# Mutations in an antibody Fv against the DUF192 domain-containing protein from Advenella

Target sequence: MTAARVSVPGSAVANVALQIRGHALTAEVADTDPLRASGLMHRRTLAPDHGMLFVFPDDQQRCFWMKNTLIPLSIAFIDKHGTIVALDDMQPLSEASHCSGAQARYALEVNRGWFHRHSIRVGDNIRAVLPDSLPIARDGLPATQQ

Starting Fv, numbered sequentially along each chain: VH: QVQLVQSGAEVKKPGSSVKVSCKASGGTGLKNYVSWVRQAPGQGLEWMGWIYPFGGITNYAQKFQGRVIITADESSNTAYMELNSLKSEDTAVYYCAKEGDNVSRYWPDKYIHGFPIWGQGTMVTVSS VL: DIVLTQTPLSLPVSLGDQASISCRSSQSLVDKLGINLLHWYLQKPGQSPKLLIYKASNRFSGVPDRFSGSGSGTDFTLKISRVEAEDLGVYFCSQSFNANRITFGAGTKLELK

Predicted starting complex, target first:
């Protein structure tokens, strides 16, 4: 099955239901370059138990900053197996670098403190709920074509 | 497309203050950083500071720290620059300039940086 | 602060000439993504500055392709392949590598001989 032959405009946003240590979270899915680039910029609020899941087409160290981002956020960097490899808290509008330190296929942003309040730590697994697999980037090439 | 329109020219005495307005119209309004840049007659460009309008977060060049106050009013899409304790060397054209709205949250990525949008400038003359 | 040194400060040309303007930075302007955070502006007489080139080599929308930018790290160049009358004015480089302390070069005046 060829997963990524079609380019998708950056304006379409879907949601995914996630669970992490038994806690539910609804995340907007940023799975194209325009969606990932915008992220949660310019948003004034993020509902409790809501976030954004950044879905990358490959495994690389990822770095984020809070330029143009008003909501205080926490970030989890997640490998291709759904395992959290790094957690960090981020200050609104800060240009400080927040990097995974390891290869990450995903990043998950939530309201700052959400991971701490739910006792979520590095090594915990993130699971999608129906479908039970994490999303694949819409703008990536299939692995067999690299 | 966003346009920036500034308030008119002003003549001020030394020791006084000036407040220049910069109204954004069209496009995304004031959705991104707004910088103030000045240019003394026959001289180059000098960055004074910026504001991020949502939340009112500011950063000022060290030279102007303590004398400049940059504010924004989101409801009117207007940014303001106030410069206090004016001296004759503050005679200059004052520009507001806006960064683009499409900067990336993460890297590796590419976005436009710099000032794609400028106001028309406001001449401030400080003389006794 | 990051110092940007432009050379020459004045560049007399005839219409149709090639022109080349240098901007050298006191430190590297490459960010963690490998992107050079140096930009070029043109200020025509009596006008506000206008963005020409962003991130060292990218032409801004509506800028003619006779303008090109190149360079990396500390050394940057703006070239005009065939100068036209509308290109006369002062060219500034600017860095946003330190977004909390944005700076400009002193400018290069492109003028007729």
């Amino acid at each position: 099955m060829t997963a990524a032959r079609v380019s998708v405009p950056g304006s379409a946003v879907a949601n995914v239901a996630l669970q992490i240590r038994g806690h539910a979270l609804t995340a907007e899915v940023a799975d194209t370059d325009p969606l990932r680039a915008s992220g949660l910029m310019h948003r004034r609020t993020l509902a409790p138990d809501h976030g954004m899941l950044f879905v990358f087409p490959d495994d690389q160290q990822r770095c984020f900053w809070m330029k143009n981002t008003l909501i205080p956020l926490s970030i989890a960097f997640i490998d291709k197996h759904g395992t959290i490899v790094a957690l960090d808290d981020m200050q609104p509008l800060s240009e400080a670098s927040h990097c995974s330190g390891a290869q990450a296929r995903y990043a998950l942003e939530v309201n700052r403190g959400w991971f701490h309040r739910h006792s979520i730590r590095v090594g915990d697994n993130i699971r999608a709920v129906l479908p039970d697999s994490l999303p694949i980037a819409r703008d990536g090439l299939p692995a067999t074509q690299q | 497309q966003v346009q920036l329109v500034q308030s008119g020219a002003e003549v001020k005495k030394p020791g006084s203050s000036v407040k220049v307005s910069c109204k954004a119209s069209g496009g995304t309004g004031l959705k991104n950083y707004v910088s103030w840049v000045r240019q003394a007659p026959g001289q180059g460009l000098e960055w004074m500071g910026w504001i991020y309008p949502f939340g009112g977060i500011t950063n000022y060049a060290q030279k102007f720290q303590g004398r400049v106050i940059i504010t924004a009013d989101e409801s009117s899409n207007t940014a303001y620059m106030e410069l206090n304790s004016l001296k004759s060397e503050d005679t200059a054209v004052y520009y507001c300039a806006k960064e683009g709205d499409n900067v990336s949250r993460y890297w590796p990525d590419k976005y436009i940086h710099g000032f794609p949008i400028w106001g028309q400038g406001t001449m401030v003359t400080v003389s006794s | 602060d990051i110092v940007l040194t432009q050379t020459p400060l004045s560049l007399p040309v005839s219409l149709g000439d090639q022109a080349s303007i240098s901007c050298r930075s006191s430190q590297s302007l490459v960010d963690k993504l490998g992107i050079n955070l140096l930009h070029w502006y043109l200020q025509k007489p009596g006008q506000s500055p206008k963005l020409l080139i962003y991130k060292a080599s990218n032409r801004f929308s509506g800028v003619p392709d006779r303008f090109s930018g190149s360079g990396s790290g500390t050394d940057f160049t703006l070239k005009i392949s065939r100068v036209e009358a509308e290109d006369l004015g002062v060219y500034f480089c600017s860095q946003s590598f330190n977004a909390n302390r944005i700076t400009f070069g002193a400018g290069t005046k492109l003028e007729l001989k």

Every structure and binding outcome described here came from computation, and none was measured.

## CDR-H3 positions 116 and 107

Heavy-chain P116→V made the modelled interaction much stronger and became the baseline. Neither side chain kept a steady contact with the target, although heavy-chain Y52 newly rested against target H42. The effect was probably indirect: replacing proline frees the backbone and may have let CDR-H3 settle differently.

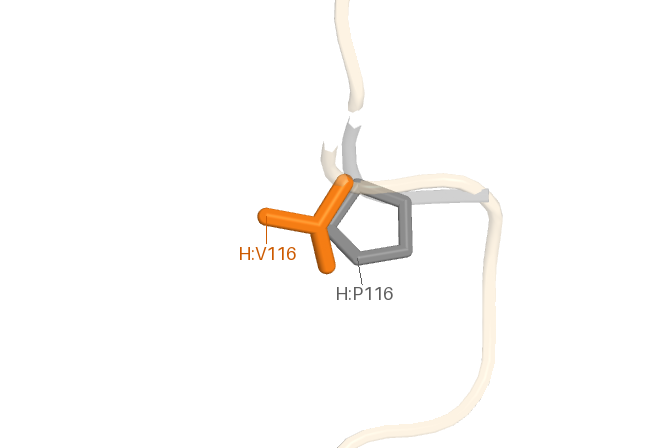
Heavy-chain P116→V, with the old binder overlaid on the new pose, the old side chain gray and the new one orange; target residues, blue in the close-ups, are too distant to appear here. Each close-up shows one of several predicted models, with close polar atoms joined by dashes; only those that persist from model to model count as bonds in the text.

Heavy-chain W107→D raised predicted affinity and was carried forward. The backbone hydrogen bond to target C63 survived, while the tryptophan's contacts with target L141 and P142 disappeared. Heavy-chain Y33 also gained a hydrogen bond to the target L93 backbone. Position 107 appeared to contribute through its main chain, with no need for a bulky ring.

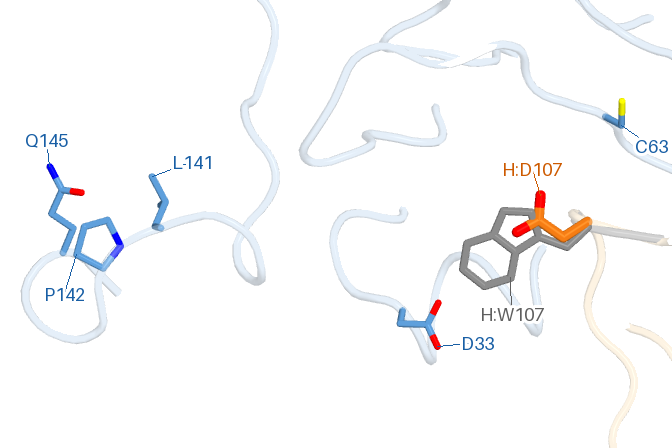
Heavy-chain W107→D beside target D33, C63, L141, P142 and Q145.

Heavy-chain D107→S was predicted to be harmless but no improvement, so the baseline kept aspartate. The backbone bond to target C63 persisted, although heavy-chain Y33 and light-chain K32 lost their hydrogen bonds to the backbone of target L93 and S97, respectively. A small polar residue seemed sufficient here, with or without a charge.

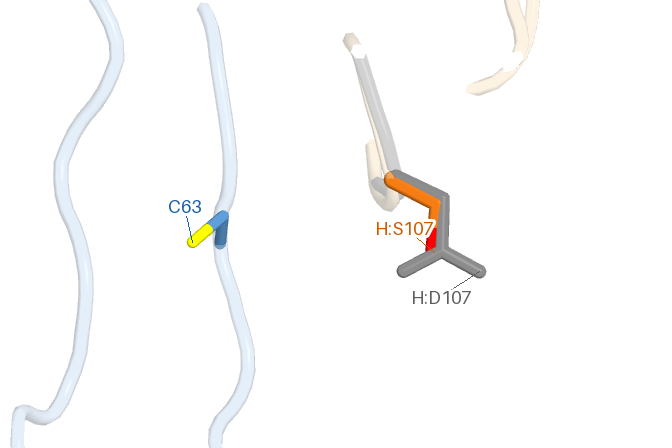
Heavy-chain D107→S beside target C63.

## CDR-H1, CDR-H2 and CDR-L3

The heavy-chain variant Y33→K/F54→V ranked better and became the new baseline. Y33 had lain against target K67 and L93 and bonded to the L93 backbone. Lysine instead formed a salt bridge with target E95, while sitting near the like charge of K67. In CDR-H2, F54 had touched only target H42, whereas the smaller valine also met R44 and L70. Heavy-chain K31 gained contact with H42 as well. Either charge pairing or a closer fit could have helped, and the two mutations were not tested separately.

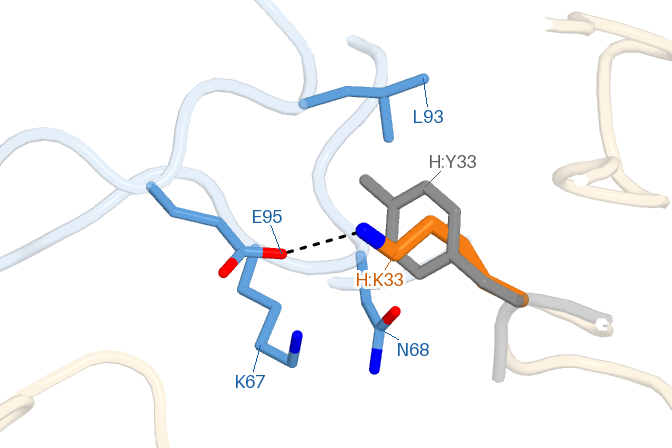
Heavy-chain Y33→K with target K67, N68, L93 and E95.

Light-chain N98→D left predicted affinity about the same and was not adopted. This CDR-L3 position had no lasting target contact in either form, so the added charge had no evident partner.

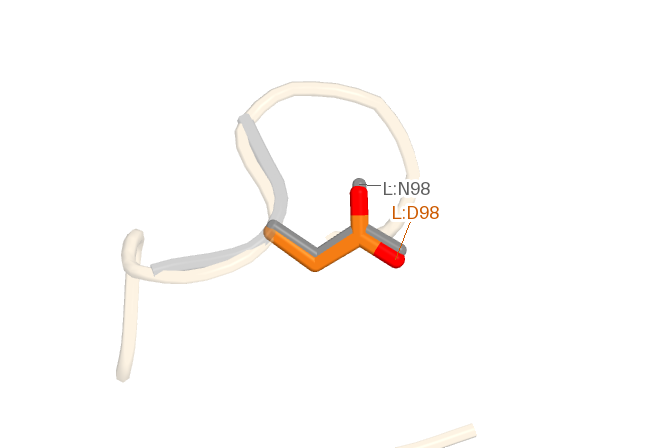
Light-chain N98→D, with no target residue near enough to draw.

## The center of CDR-H3 and neighboring loops

With heavy-chain P108→G, the modelled interaction became much weaker, and proline was kept. Its ring had sat against target C63 and W65, whereas glycine only grazed W65. Glycine removed nonpolar surface and probably also loosened the loop beside the backbone bond made by position 107.

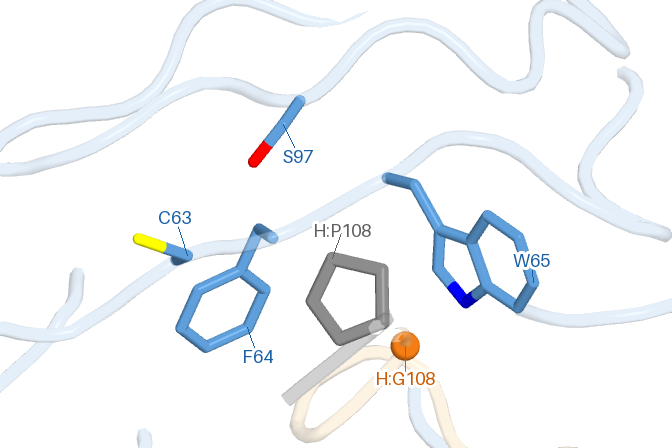
Heavy-chain P108→G with target C63, F64, W65 and S97.

Heavy-chain I57→V/V103→L was predicted to be tolerated, without displacing the baseline. V57 in CDR-H2 preserved the contact with target L93, and L103 retained target M41 but lost K67. Heavy-chain Y52 traded its hydrogen bonds to target H42 and N68 for one to E95 and a contact with K67, while heavy-chain K31 gained a backbone bond to H42. These conservative aliphatic swaps seemed to rearrange contacts with little net effect.

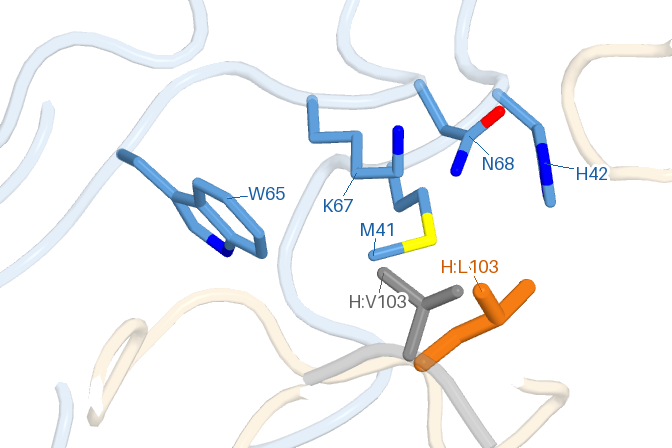
Heavy-chain V103→L with target M41, H42, W65, K67 and N68.

Predicted affinity fell sharply with heavy-chain R105→F/Y111→N, which was discarded. R105 had formed a salt bridge with target E109, hydrogen-bonded to T69 and the backbone of A37 and W65, and nestled against M41, F64 and T69. Phenylalanine kept only the F64 contact. Y111 had lain along target W65 and K67, but asparagine scarcely reached W65. New contacts from CDR-H1 to target H42 and N68 did not compensate. Both mutations removed interactions, so the loss could not be assigned to one.

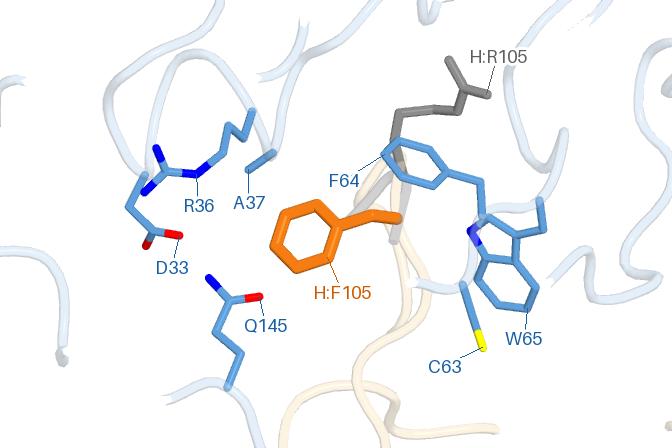
Heavy-chain R105→F among target residues including R36, A37, F64 and W65.

Heavy-chain N32→Q/R105→G ranked far worse, leaving the baseline in place. Glycine preserved the main-chain bonds to target A37 and W65 but lost everything the arginine side chain had supplied. In CDR-H1, the longer glutamine gave up the hydrogen bond from N32 to target N68 and only brushed K67 and N68. Light-chain K32 also lost its bond to target S97. The missing arginine was a plausible cause, though Q32 may have contributed.

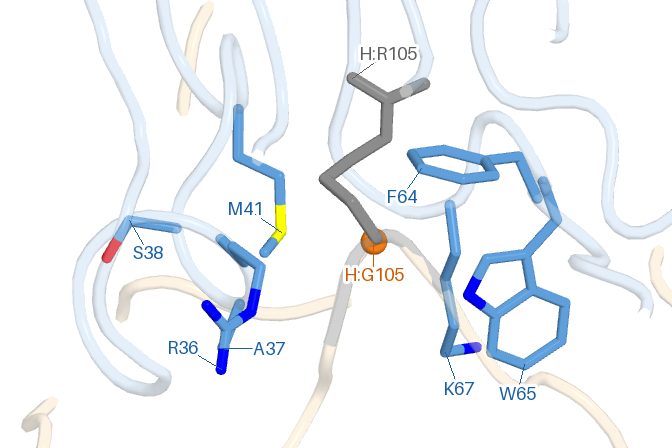
Heavy-chain R105→G with nearby target residues including A37, M41, F64 and W65.

Heavy-chain Y106→R was predicted to be harmful and was not retained. Tyrosine had fitted against target R36, A37, F56 and F64. Arginine still touched the last three and added a salt bridge and a hydrogen bond with target D33, but it placed a positive charge near R36. That repulsion, or the loss of an aromatic ring beside the phenylalanines, may have outweighed the new bonds.

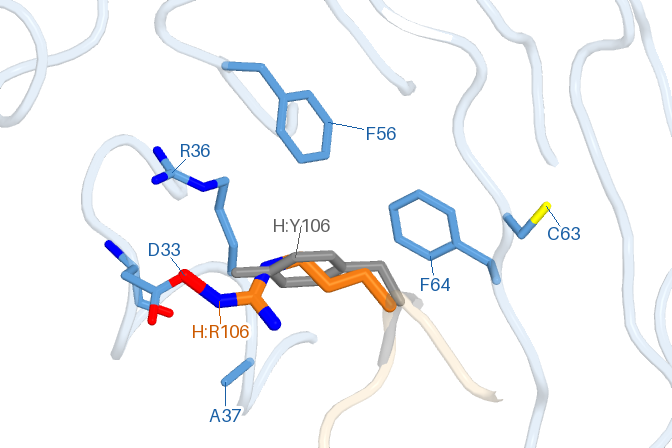
Heavy-chain Y106→R with target D33, R36, A37, F56, C63 and F64.

## Positions facing target C63–K67 and E95–C99

Heavy-chain K33→Q made little difference to the modelled interaction, and lysine stayed. Glutamine lost both the salt bridge to target E95 and the like-charge encounter with K67, making only slight contact with N68. Attraction and repulsion may have roughly cancelled. This suggested that the earlier gain from Y33→K/F54→V did not depend on the salt bridge.

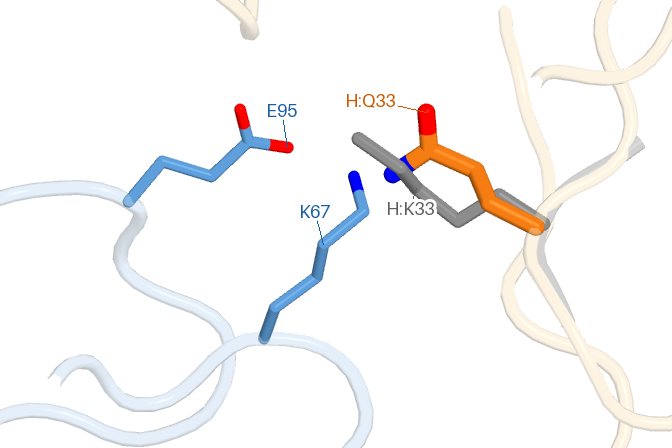
Heavy-chain K33→Q with target K67 and E95.

Heavy-chain D107→F lowered predicted affinity and was set aside. The backbone bond to target C63 remained and heavy-chain R105 gained contact with target A37, so the contacts did not explain the decline. Across this position, however, aspartate and serine fared better than the aromatics, suggesting a preference for small polar side chains.

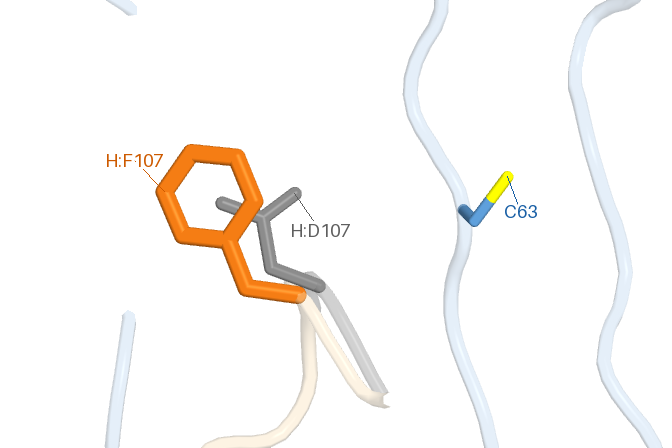
Heavy-chain D107→F beside target C63.

Heavy-chain Y111→R was predicted to be damaging, so tyrosine remained. Arginine kept contact with target W65 but not K67, and heavy-chain I57 newly touched target L70. A neutral ring can lie along a lysine's hydrocarbon stem, and probably suited this spot better than another positive charge.

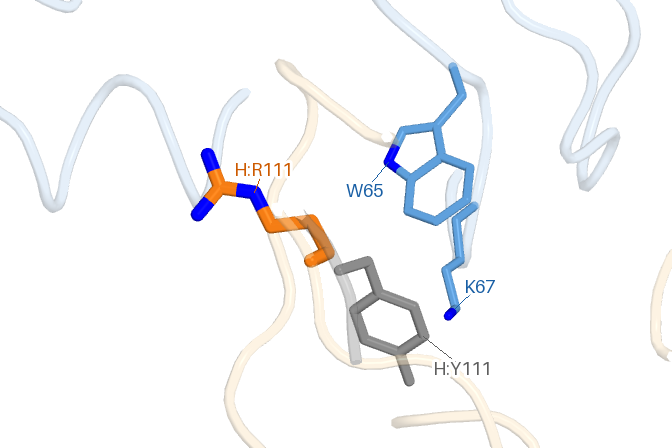
Heavy-chain Y111→R with target W65 and K67.

Heavy-chain E99→D/light-chain L33→F made the modelled interaction far weaker and was not carried forward. The shorter D99 in CDR-H3 retained the salt bridge with target K67 and no longer lay near the like charge of E95. In CDR-L1, phenylalanine extended the leucine's contact with target S97 to C63 and C99. These apparently favorable changes did not account for the result, and neither mutation was isolated.

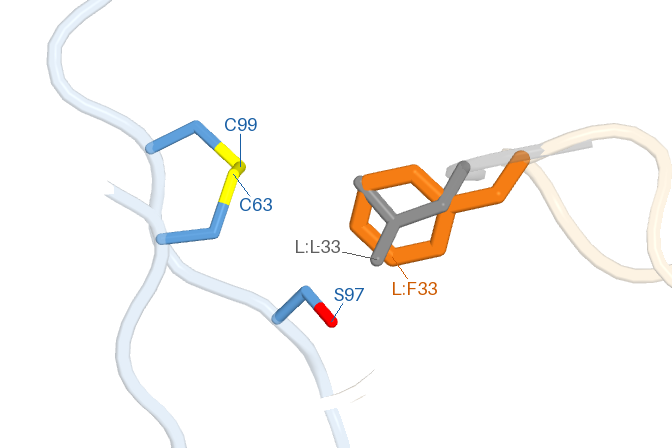
Light-chain L33→F with target C63, S97 and C99.

## CDR-L1 position 35 and CDR-H3 position 105

Light-chain I35→L ranked about level with the baseline, which was unchanged. Neither isomer engaged the target consistently, in keeping with a neutral swap.

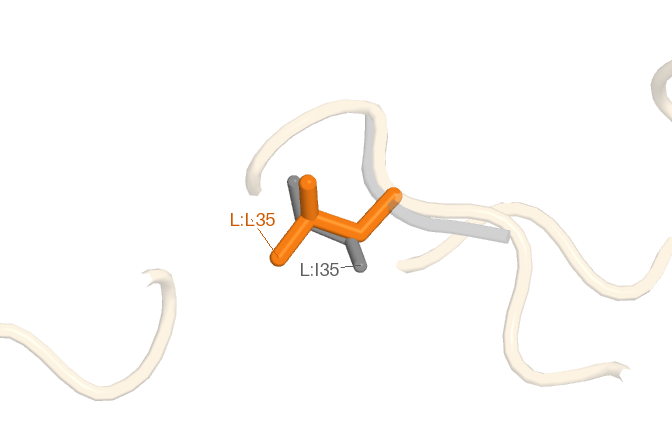
Light-chain I35→L, with no target residue within drawing range.

Heavy-chain R105→L gave much lower predicted affinity and was rejected. Leucine kept the main-chain bonds to target A37 and W65 and touched G39 and M41. It lost the salt bridge to E109, the side-chain hydrogen bonds to W65 and T69, and the contact with F64. This single mutation showed that replacing R105 was enough to cause a large predicted loss. With the phenylalanine and glycine variants, it suggested that the site needed arginine's reach, charge and hydrogen-bond donors.

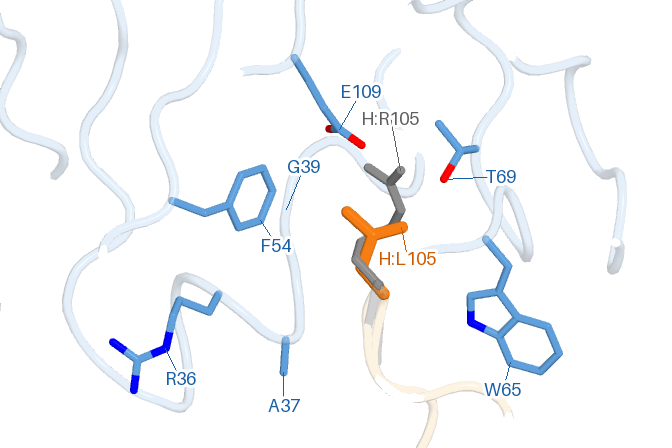
Heavy-chain R105→L with target residues including A37, G39, W65, T69 and E109.

## What the target wants from a binder

The best design carried heavy-chain Y33→K/F54→V/W107→D/P116→V. It ranked far better than the start and had a confidently predicted interface.

Its sequence was: VH: QVQLVQSGAEVKKPGSSVKVSCKASGGTGLKNKVSWVRQAPGQGLEWMGWIYPVGGITNYAQKFQGRVIITADESSNTAYMELNSLKSEDTAVYYCAKEGDNVSRYDPDKYIHGFVIWGQGTMVTVSS VL: DIVLTQTPLSLPVSLGDQASISCRSSQSLVDKLGINLLHWYLQKPGQSPKLLIYKASNRFSGVPDRFSGSGSGTDFTLKISRVEAEDLGVYFCSQSFNANRITFGAGTKLELK

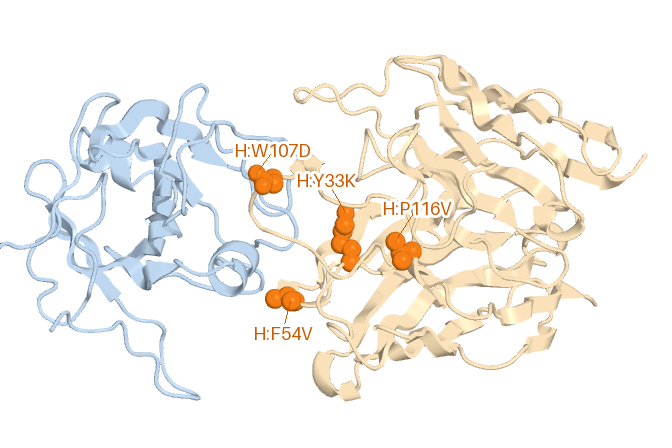
The whole final complex, with the target pale blue, the binder pale orange and side chains that differ from the start shown as orange spheres.

The predictions favored an interface centered on heavy-chain CDR-H3. They called for arginine at 105 to reach target E109 and T69, tyrosine at 106 against F56 and F64, and proline at 108 and tyrosine at 111 against W65. Position 107 was best small and polar, with its backbone bonded to target C63. Valine was strongly preferred to proline at 116, despite making no steady contact.

Around this core, heavy-chain N32 and Y52 bonded to target N68, and heavy-chain E99 paired with target K67. The models favored valine at heavy-chain 54 combined with lysine or glutamine at 33, and tolerated the conservative changes tried at heavy-chain 57 and 103 and light-chain 35 and 98.

On the heavy chain, the predictions argued against a hydrophobic replacement for R105, aromatics at 107, glycine at 108, and arginine at 106 or 111, near the target's own positive charges. They also disfavored combining heavy-chain D99 with light-chain F33. An extra salt bridge or a broader contact did not by itself bring higher predicted affinity.